# Antibody Fv mutants against a Nitrospiraceae nucleotidyltransferase domain protein

The target was a polymerase beta nucleotidyltransferase domain-containing protein from Nitrospiraceae.

Target sequence: MGIARMQTNQVVGQNVLSLVEQKVRELARTILASESYVKIFVFGSQATGRSVTRSDIDLGIDVGHPIAPEDLAAIREALDGLPILQRVDVVDFSSVDETFKAVALQKIKNVYERQAA

Starting Fv, numbered sequentially along each chain: VH: QVQLQESGPGLVKPSQTLSLTCSFSGFSLTTEGLGVGWIRQPSGKGLEWLAHIFWDDKKRYNPSLKSRLTISKDTSKNQVSLKITSVTAADTAVYFCAHLSKEYSYFGYWGQGTLVTVSS VL: DIQMTQSTSSLSASVGDRVTITCRASQSIFNVLNWYQQKPGKAVKLLIYYTNNLQSGVPSRFSGSGSGTDYTLTISSLQQEDFATYFCQQGLMRPWTFGQGTKLEIK

Every structure and binding effect described here was computed rather than measured.

## VH S105L and VL Y50N

VH Ser105 grazed target Pro83, and VL Tyr50 lay against target Asn15. For this mutant, predicted binding deteriorated sharply, and the starting design remained the current lead. No reliable complex emerged. Losing the aromatic surface against target Asn15 may have been costly, but the two mutations were not separated.

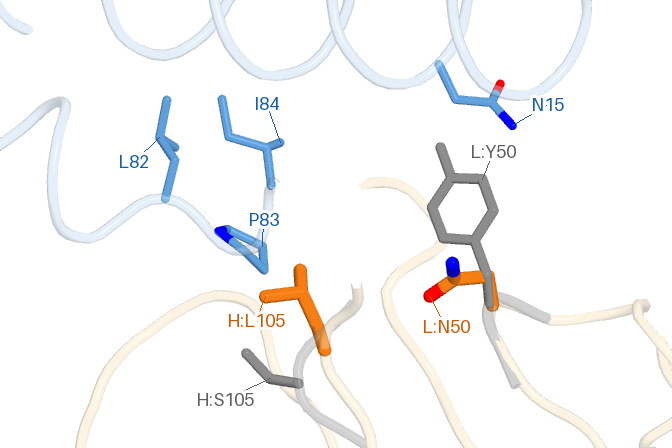
VH S105L and VL Y50N overlaid on the earlier pose near target Asn15 and Pro83, with old side chains gray, new ones orange and target residues blue. In every panel, a dashed line is a polar contact in that particular model; the text follows the consensus of the predictions, so the two can differ.

## VL V32M and VL R94W

VL Val32 rested on target Leu19 and Pro83, while VL Arg94 just reached target Gly81. As a result of V32M and R94W, much of the predicted affinity was lost. The mutant could not be placed with confidence. A longer methionine or a broad indole might have crowded the interface.

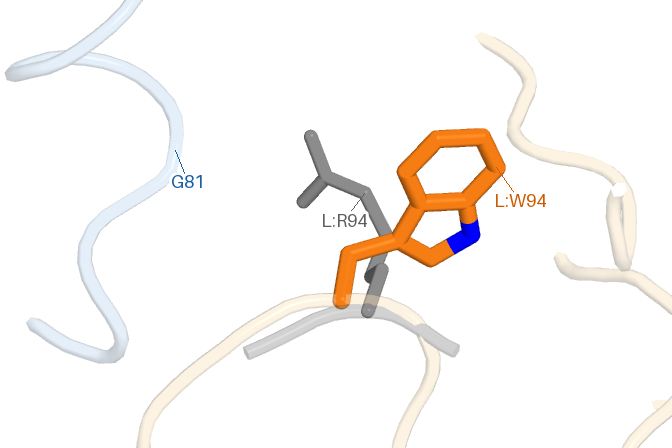
VL R94W overlaid on the earlier pose beside target Gly81.

## VH G33E and VL L92G

VH Gly33 brushed target Leu85, and VL Leu92 lightly touched target Leu19 and Pro83. According to the structural model, these mutations greatly decreased binding. The pose was uncertain, but either change was a plausible cause: one introduced a charge near a leucine, and the other removed a side chain facing a nonpolar patch.

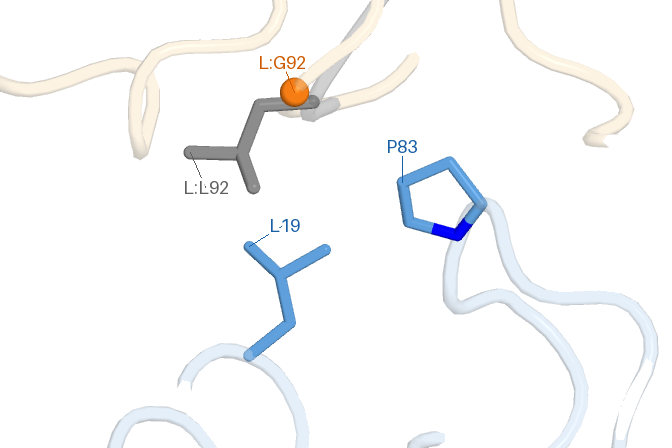
VL L92G overlaid on the earlier pose near target Leu19 and Pro83.

## VL M93N

VL Met93, in CDR-L3, had no consistent contact with the target. The affinity prediction for M93N was a large improvement, and this mutant became the current lead.

VL Asn93 formed a hydrogen bond to target Lys23, whose ammonium group is better matched by an amide oxygen than by a thioether. The Fv also shifted, and VH Glu32 gained a salt bridge with target Arg54. The benefit probably reflected both the local bond and this distant pairing.

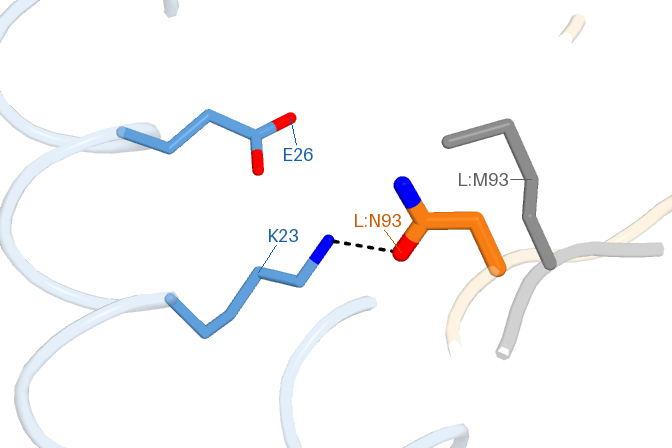
VL M93N with target Lys23 and Glu26.

## VH K58R and VL L92Q

VH Lys58 lay against target Asp80 and formed a salt bridge with it; VL Leu92 skimmed target Leu19, Gly81 and Pro83. In the model, the pair appeared to leave the Fv worse at binding, and it was not kept.

VH Arg58 retained the salt bridge without the packing, and VL Gln92 made only glancing contacts. In the shifted pose, VL Arg94 paired with target Asp80, but VH Tyr104 lost its backbone hydrogen bond to target Pro83. That loss, or a polar amide facing nonpolar residues, may have outweighed the new ion pair.

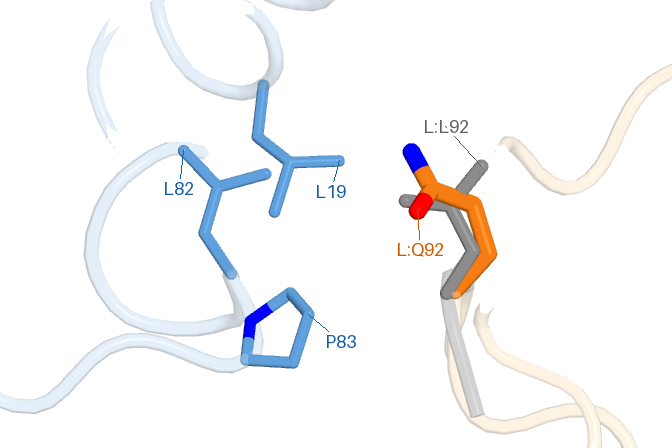
VL L92Q with target Leu19, Leu82 and Pro83.

## VH E103R and VH Y104L

In CDR-H3, VH Glu103 leaned on target Leu85, and VH Tyr104 shared a backbone hydrogen bond with target Pro83. Of the current lead and this mutant, the better predicted binder was the lead, by far. No dependable pose was obtained. Leucine can make the same backbone bond, so any harm from Y104L might have come from losing a ring that supported the loop.

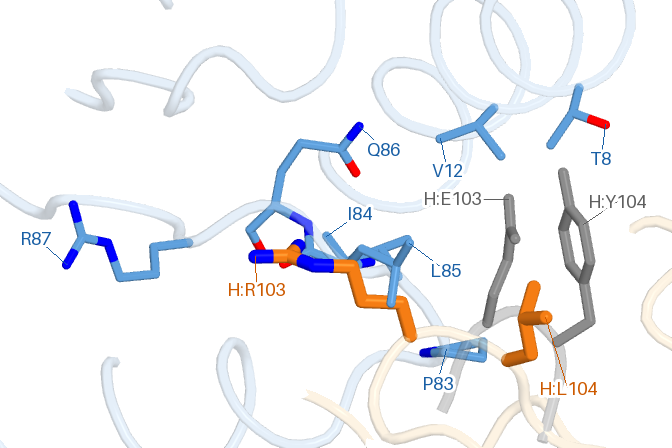
VH E103R and Y104L overlaid on the earlier pose near target Val12, Pro83 and Leu85.

## VL F30T and VL L92W

VL Phe30 packed against target Leu19 and Gln22, whereas VL Leu92 only grazed target Leu19, Gly81 and Pro83. For this mutant, predicted binding improved, and both mutations joined M93N in the current lead.

VL Thr30 kept both neighbors. VL Trp92 spread across target Leu19, Gln22, Lys23, Glu26, Leu82 and Pro83, with a backbone hydrogen bond to Lys23 and a further hydrogen bond to Glu26. As the pose adjusted, VH Arg60 packed against target Glu77, and VL Arg94 bonded to that residue's backbone. The indole, a broad surface with a hydrogen-bond donor, seemed well suited to this mixed patch, although its effect was not isolated from F30T.

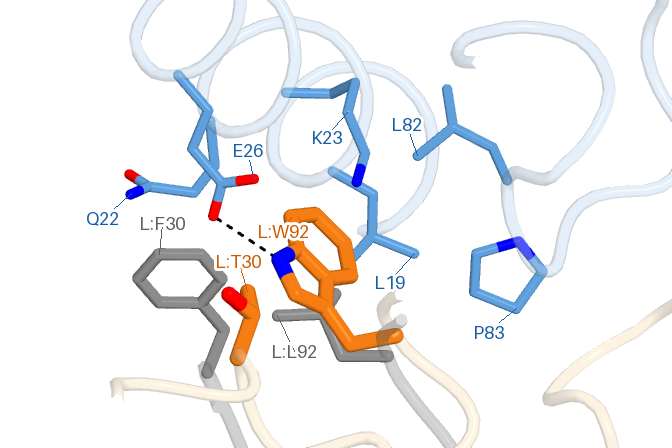
VL L92W and F30T with target Leu19, Gln22, Lys23, Glu26, Leu82 and Pro83.

## VL R94K

VL Arg94 held target Glu77 through a salt bridge and a hydrogen bond to its backbone. With R94K, predicted affinity was neither gained nor lost, and arginine stayed. VL Lys94 bonded instead to the backbone of target Gly81, while a shift cost VH Arg60 its packing on target Glu77. The new bond may have compensated, or the old contacts may have contributed little.

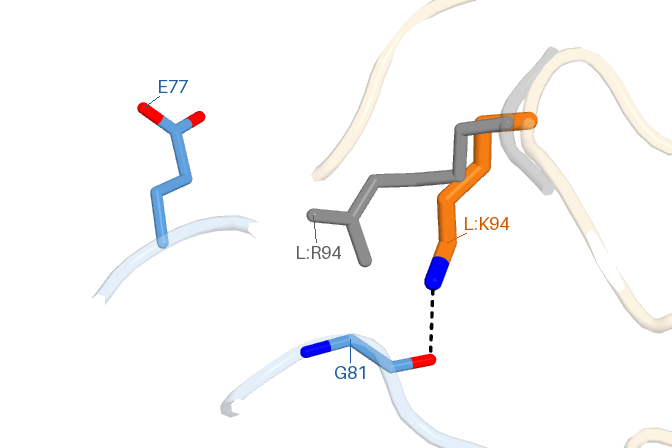
VL R94K with target Glu77 and Gly81.

## VH R60K and VL R94Q

VH Arg60 formed salt bridges with target Glu77 and Asp80 and lay against the former, which VL Arg94 also held. According to the model, the mutations left binding essentially unaffected, and the current lead stood. After a shift, VH Lys60 bridged only to target Glu77, and VL Gln94 merely brushed target Gly81. The lost ion pairs probably added little, as is common where water competes for charged groups.

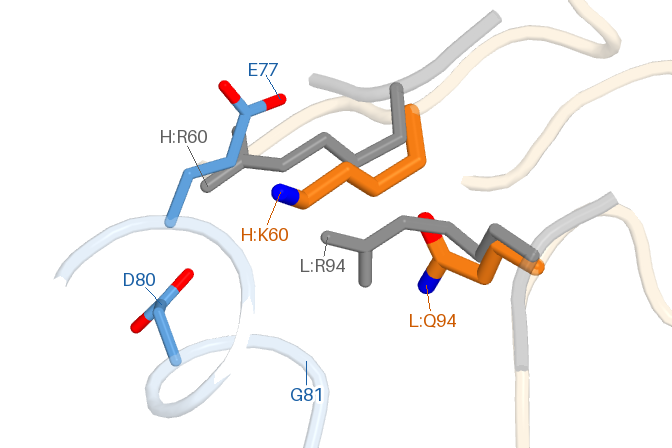
VH R60K and VL R94Q with target Glu77, Asp80 and Gly81.

## VH E103L

VH Glu103 rested against target Leu85. The affinity prediction for E103L showed no real departure from the current lead, which was retained. VH Leu103 made the same contact, suggesting that target Leu85 needed only some aliphatic surface, which the methylenes of glutamate already supplied.

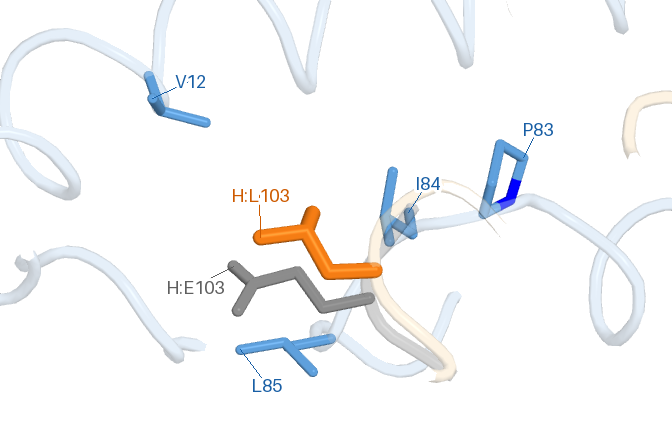
VH E103L with target Val12, Pro83, Ile84 and Leu85.

## VH K102I and VH Y104N

VH Lys102 donated hydrogen bonds to the backbone of target Asp80, Leu82 and Ile84, beside the main-chain bond between VH Tyr104 and target Pro83. In the model, these mutations appeared to leave the Fv far worse at binding, and they were dropped.

All those bonds disappeared. VH Ile102 lay against target Leu85, and VH Asn104 scarcely reached target Val12 and Pro83. The pose moved, reducing packing by VH Arg60, VL Thr30 and VL Trp92. An ammonium group gathering the loop's carbonyls was probably an anchor that isoleucine could not replace, though Y104N may have shared the blame.

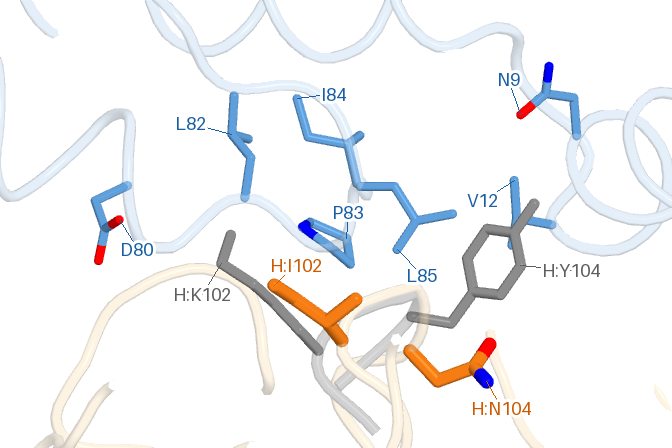
VH K102I and Y104N with target Val12, Asp80 and Leu82 through Leu85.

## VL V32L

VL Val32, in CDR-L1, sat against target Pro83. Between the current lead and this mutant, neither was predicted to bind better, so valine stayed. VL Leu32 kept the contact, while VL Trp92 lost its packing on the same proline as the pose shifted. The extra carbon apparently rearranged the packing without net benefit.

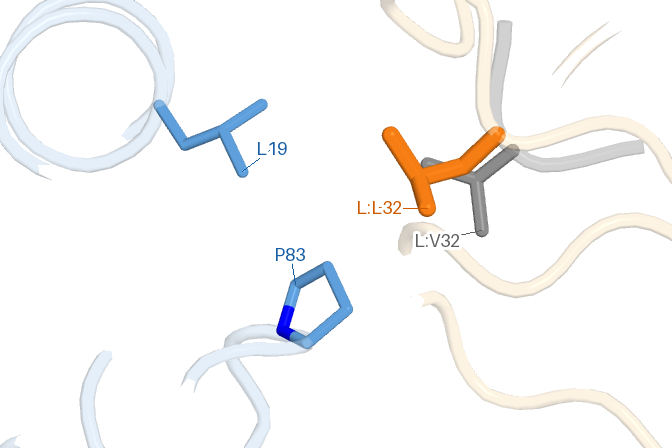
VL V32L with target Leu19 and Pro83.

## VH S105V and VL N53T

VH Ser105 lightly touched target Pro83, and VL Asn53 had no stable target partner. For this mutant, predicted binding persisted about unchanged, and neither mutation was kept. VH Val105 packed against target Pro83 and VH Lys102 against target Leu85, while VL Thr53 remained unengaged. The added contact was presumably too modest to matter.

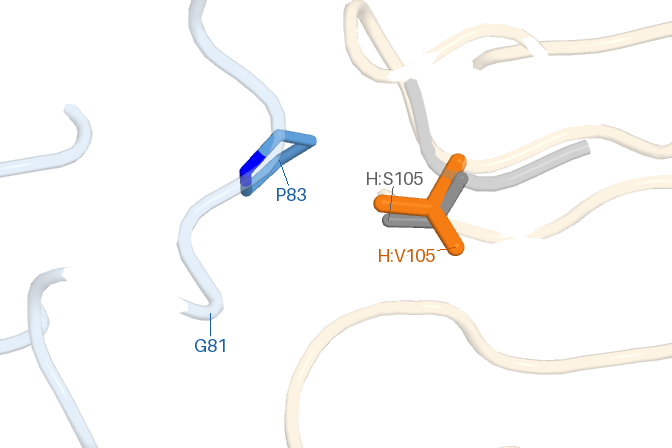
VH S105V with target Gly81 and Pro83.

## VH S105W and VL R94H

VH Ser105 skimmed target Pro83, while VL Arg94 engaged the side chain and backbone of target Glu77. As a result of S105W and R94H, modelled affinity was neither gained nor lost, leaving the current lead in place.

VH Trp105 covered target Gly81, Leu82 and Pro83 and bonded to the Gly81 backbone. VL His94 made no lasting contact, and VH Arg60 exchanged its packing on target Glu77 for a bond to that residue's backbone. Gains and losses may have cancelled, or both may have been small.

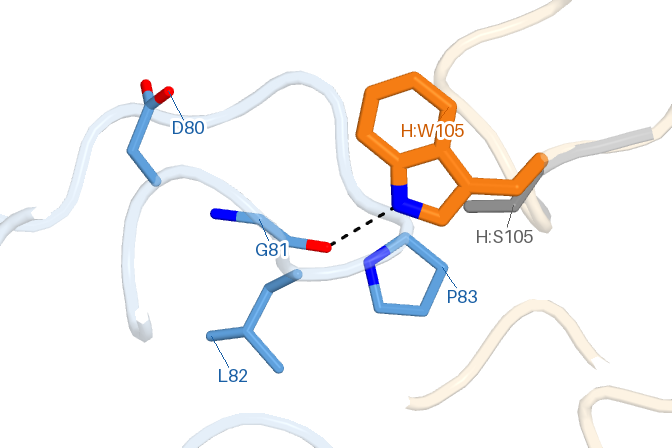
VH S105W with target Asp80 through Pro83.

## VH R60Y and VL N53H

VH Arg60 paired with target Glu77 and Asp80; VL Asn53 lacked a steady contact. According to the model, these mutations left binding much as it was, and they were not carried forward. In a shifted pose, VH Tyr60 hydrogen-bonded to target Asp80, and VL His53 grazed target Meth6's position at Met6. A neutral donor seemed sufficient beside the acidic patch.

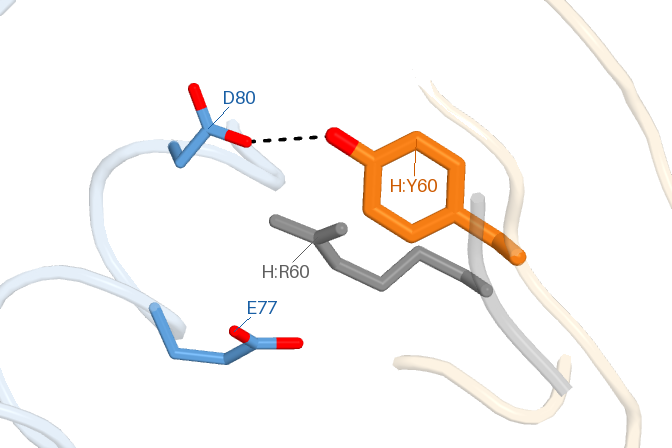
VH R60Y with target Glu77 and Asp80.

## VH R60D

This mutation reversed the charge of VH Arg60, the CDR-H2 partner of target Glu77 and Asp80. The affinity prediction showed no clear departure from the current lead, which was kept. The pose shifted, and VH Asp60 lay near the like charge of target Glu77. The contacts did not explain this tolerance, which suggested that the arginine's salt bridges were dispensable.

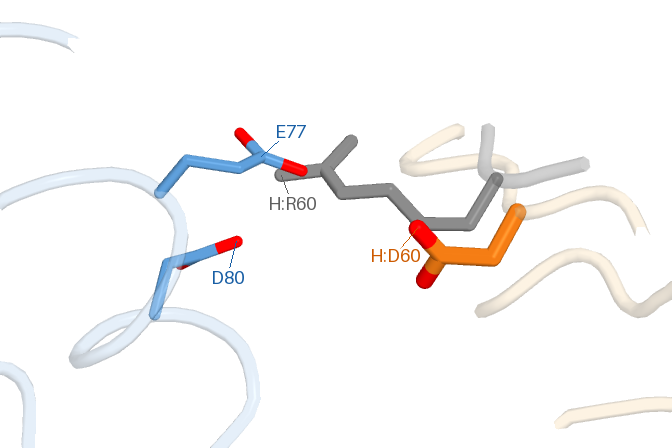
VH R60D with target Glu77 and Asp80.

## VH E103R and VL G91T

VH Glu103 lay against target Leu85, and VL Gly91 made no regular target contact. In the model, the pair appeared to leave the Fv better at binding, and the mutant became the current lead.

VH Arg103 still rested on target Leu85, and VL Thr91 found no steady partner. A shift brought VH Ser105 against target Pro83, while VH Arg60, VL Thr30 and VL Trp92 lost packing on target Glu77, Leu19 and Pro83, respectively. These contacts did not readily explain the gain, and neither mutation could be credited alone. The result did point toward Y104L as the liability in the earlier E103R mutant, although the backgrounds differed.

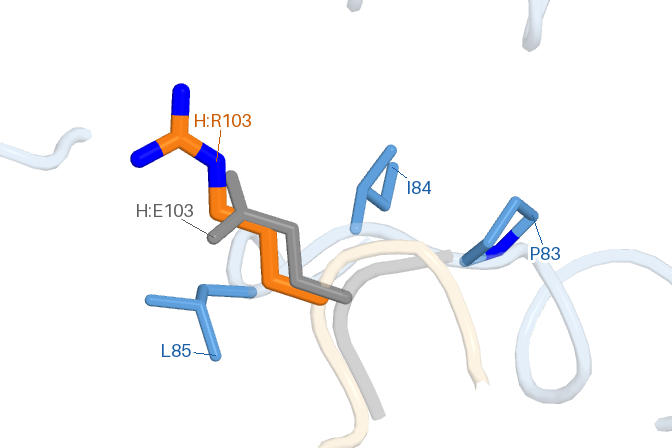
VH E103R near target Pro83, Ile84 and Leu85, with the previous binder overlaid on the new pose.

## The final design and the target's preferences

The highest-ranked design carried VH E103R and VL F30T, G91T, L92W and M93N. It had a confidently modelled interface and was predicted to bind far better than the start.

Final sequence: VH: QVQLQESGPGLVKPSQTLSLTCSFSGFSLTTEGLGVGWIRQPSGKGLEWLAHIFWDDKKRYNPSLKSRLTISKDTSKNQVSLKITSVTAADTAVYFCAHLSKRYSYFGYWGQGTLVTVSS VL: DIQMTQSTSSLSASVGDRVTITCRASQSITNVLNWYQQKPGKAVKLLIYYTNNLQSGVPSRFSGSGSGTDYTLTISSLQQEDFATYFCQQTWNRPWTFGQGTKLEIK

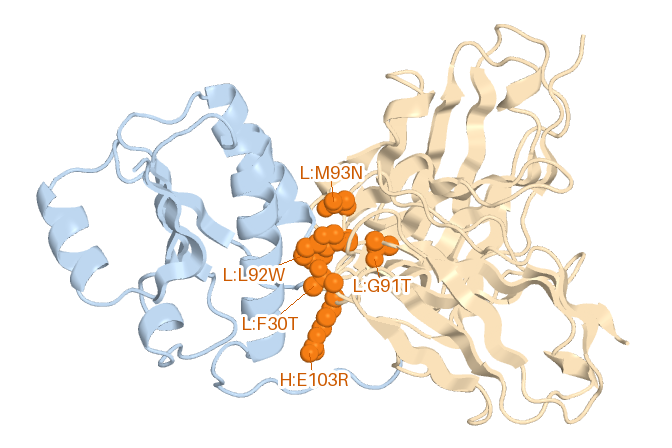
The whole final complex, with the target pale blue, the binder pale orange and side chains that differ from the start as orange spheres.

The predictions favored a binder that gripped the target backbone from Asp80 to Ile84, with lysine at VH 102 and tyrosine at VH 104. Against the neighboring target helix, they favored a small polar amide at VL 93 for Lys23, the only gain traced to one mutation, and a large aromatic donor at VL 92, tested alongside threonine at VL 30. Valine or leucine at VL 32 suited target Pro83. The favored design also paired VH Glu32 with target Arg54, VH Lys58 with target Asp80, and VL Tyr50 with target Asn15.

VH 60 tolerated either charge, VH 103 accepted varied side chains with an aliphatic stretch, and VL 94 and VH 105 each allowed several replacements. The changes to avoid, all inferred from double mutants, were replacing VH Lys102 or Tyr104, removing the ring of VL Tyr50, placing glycine or glutamine at VL 92, introducing glutamate at VH 33, and combining VL V32M with R94W.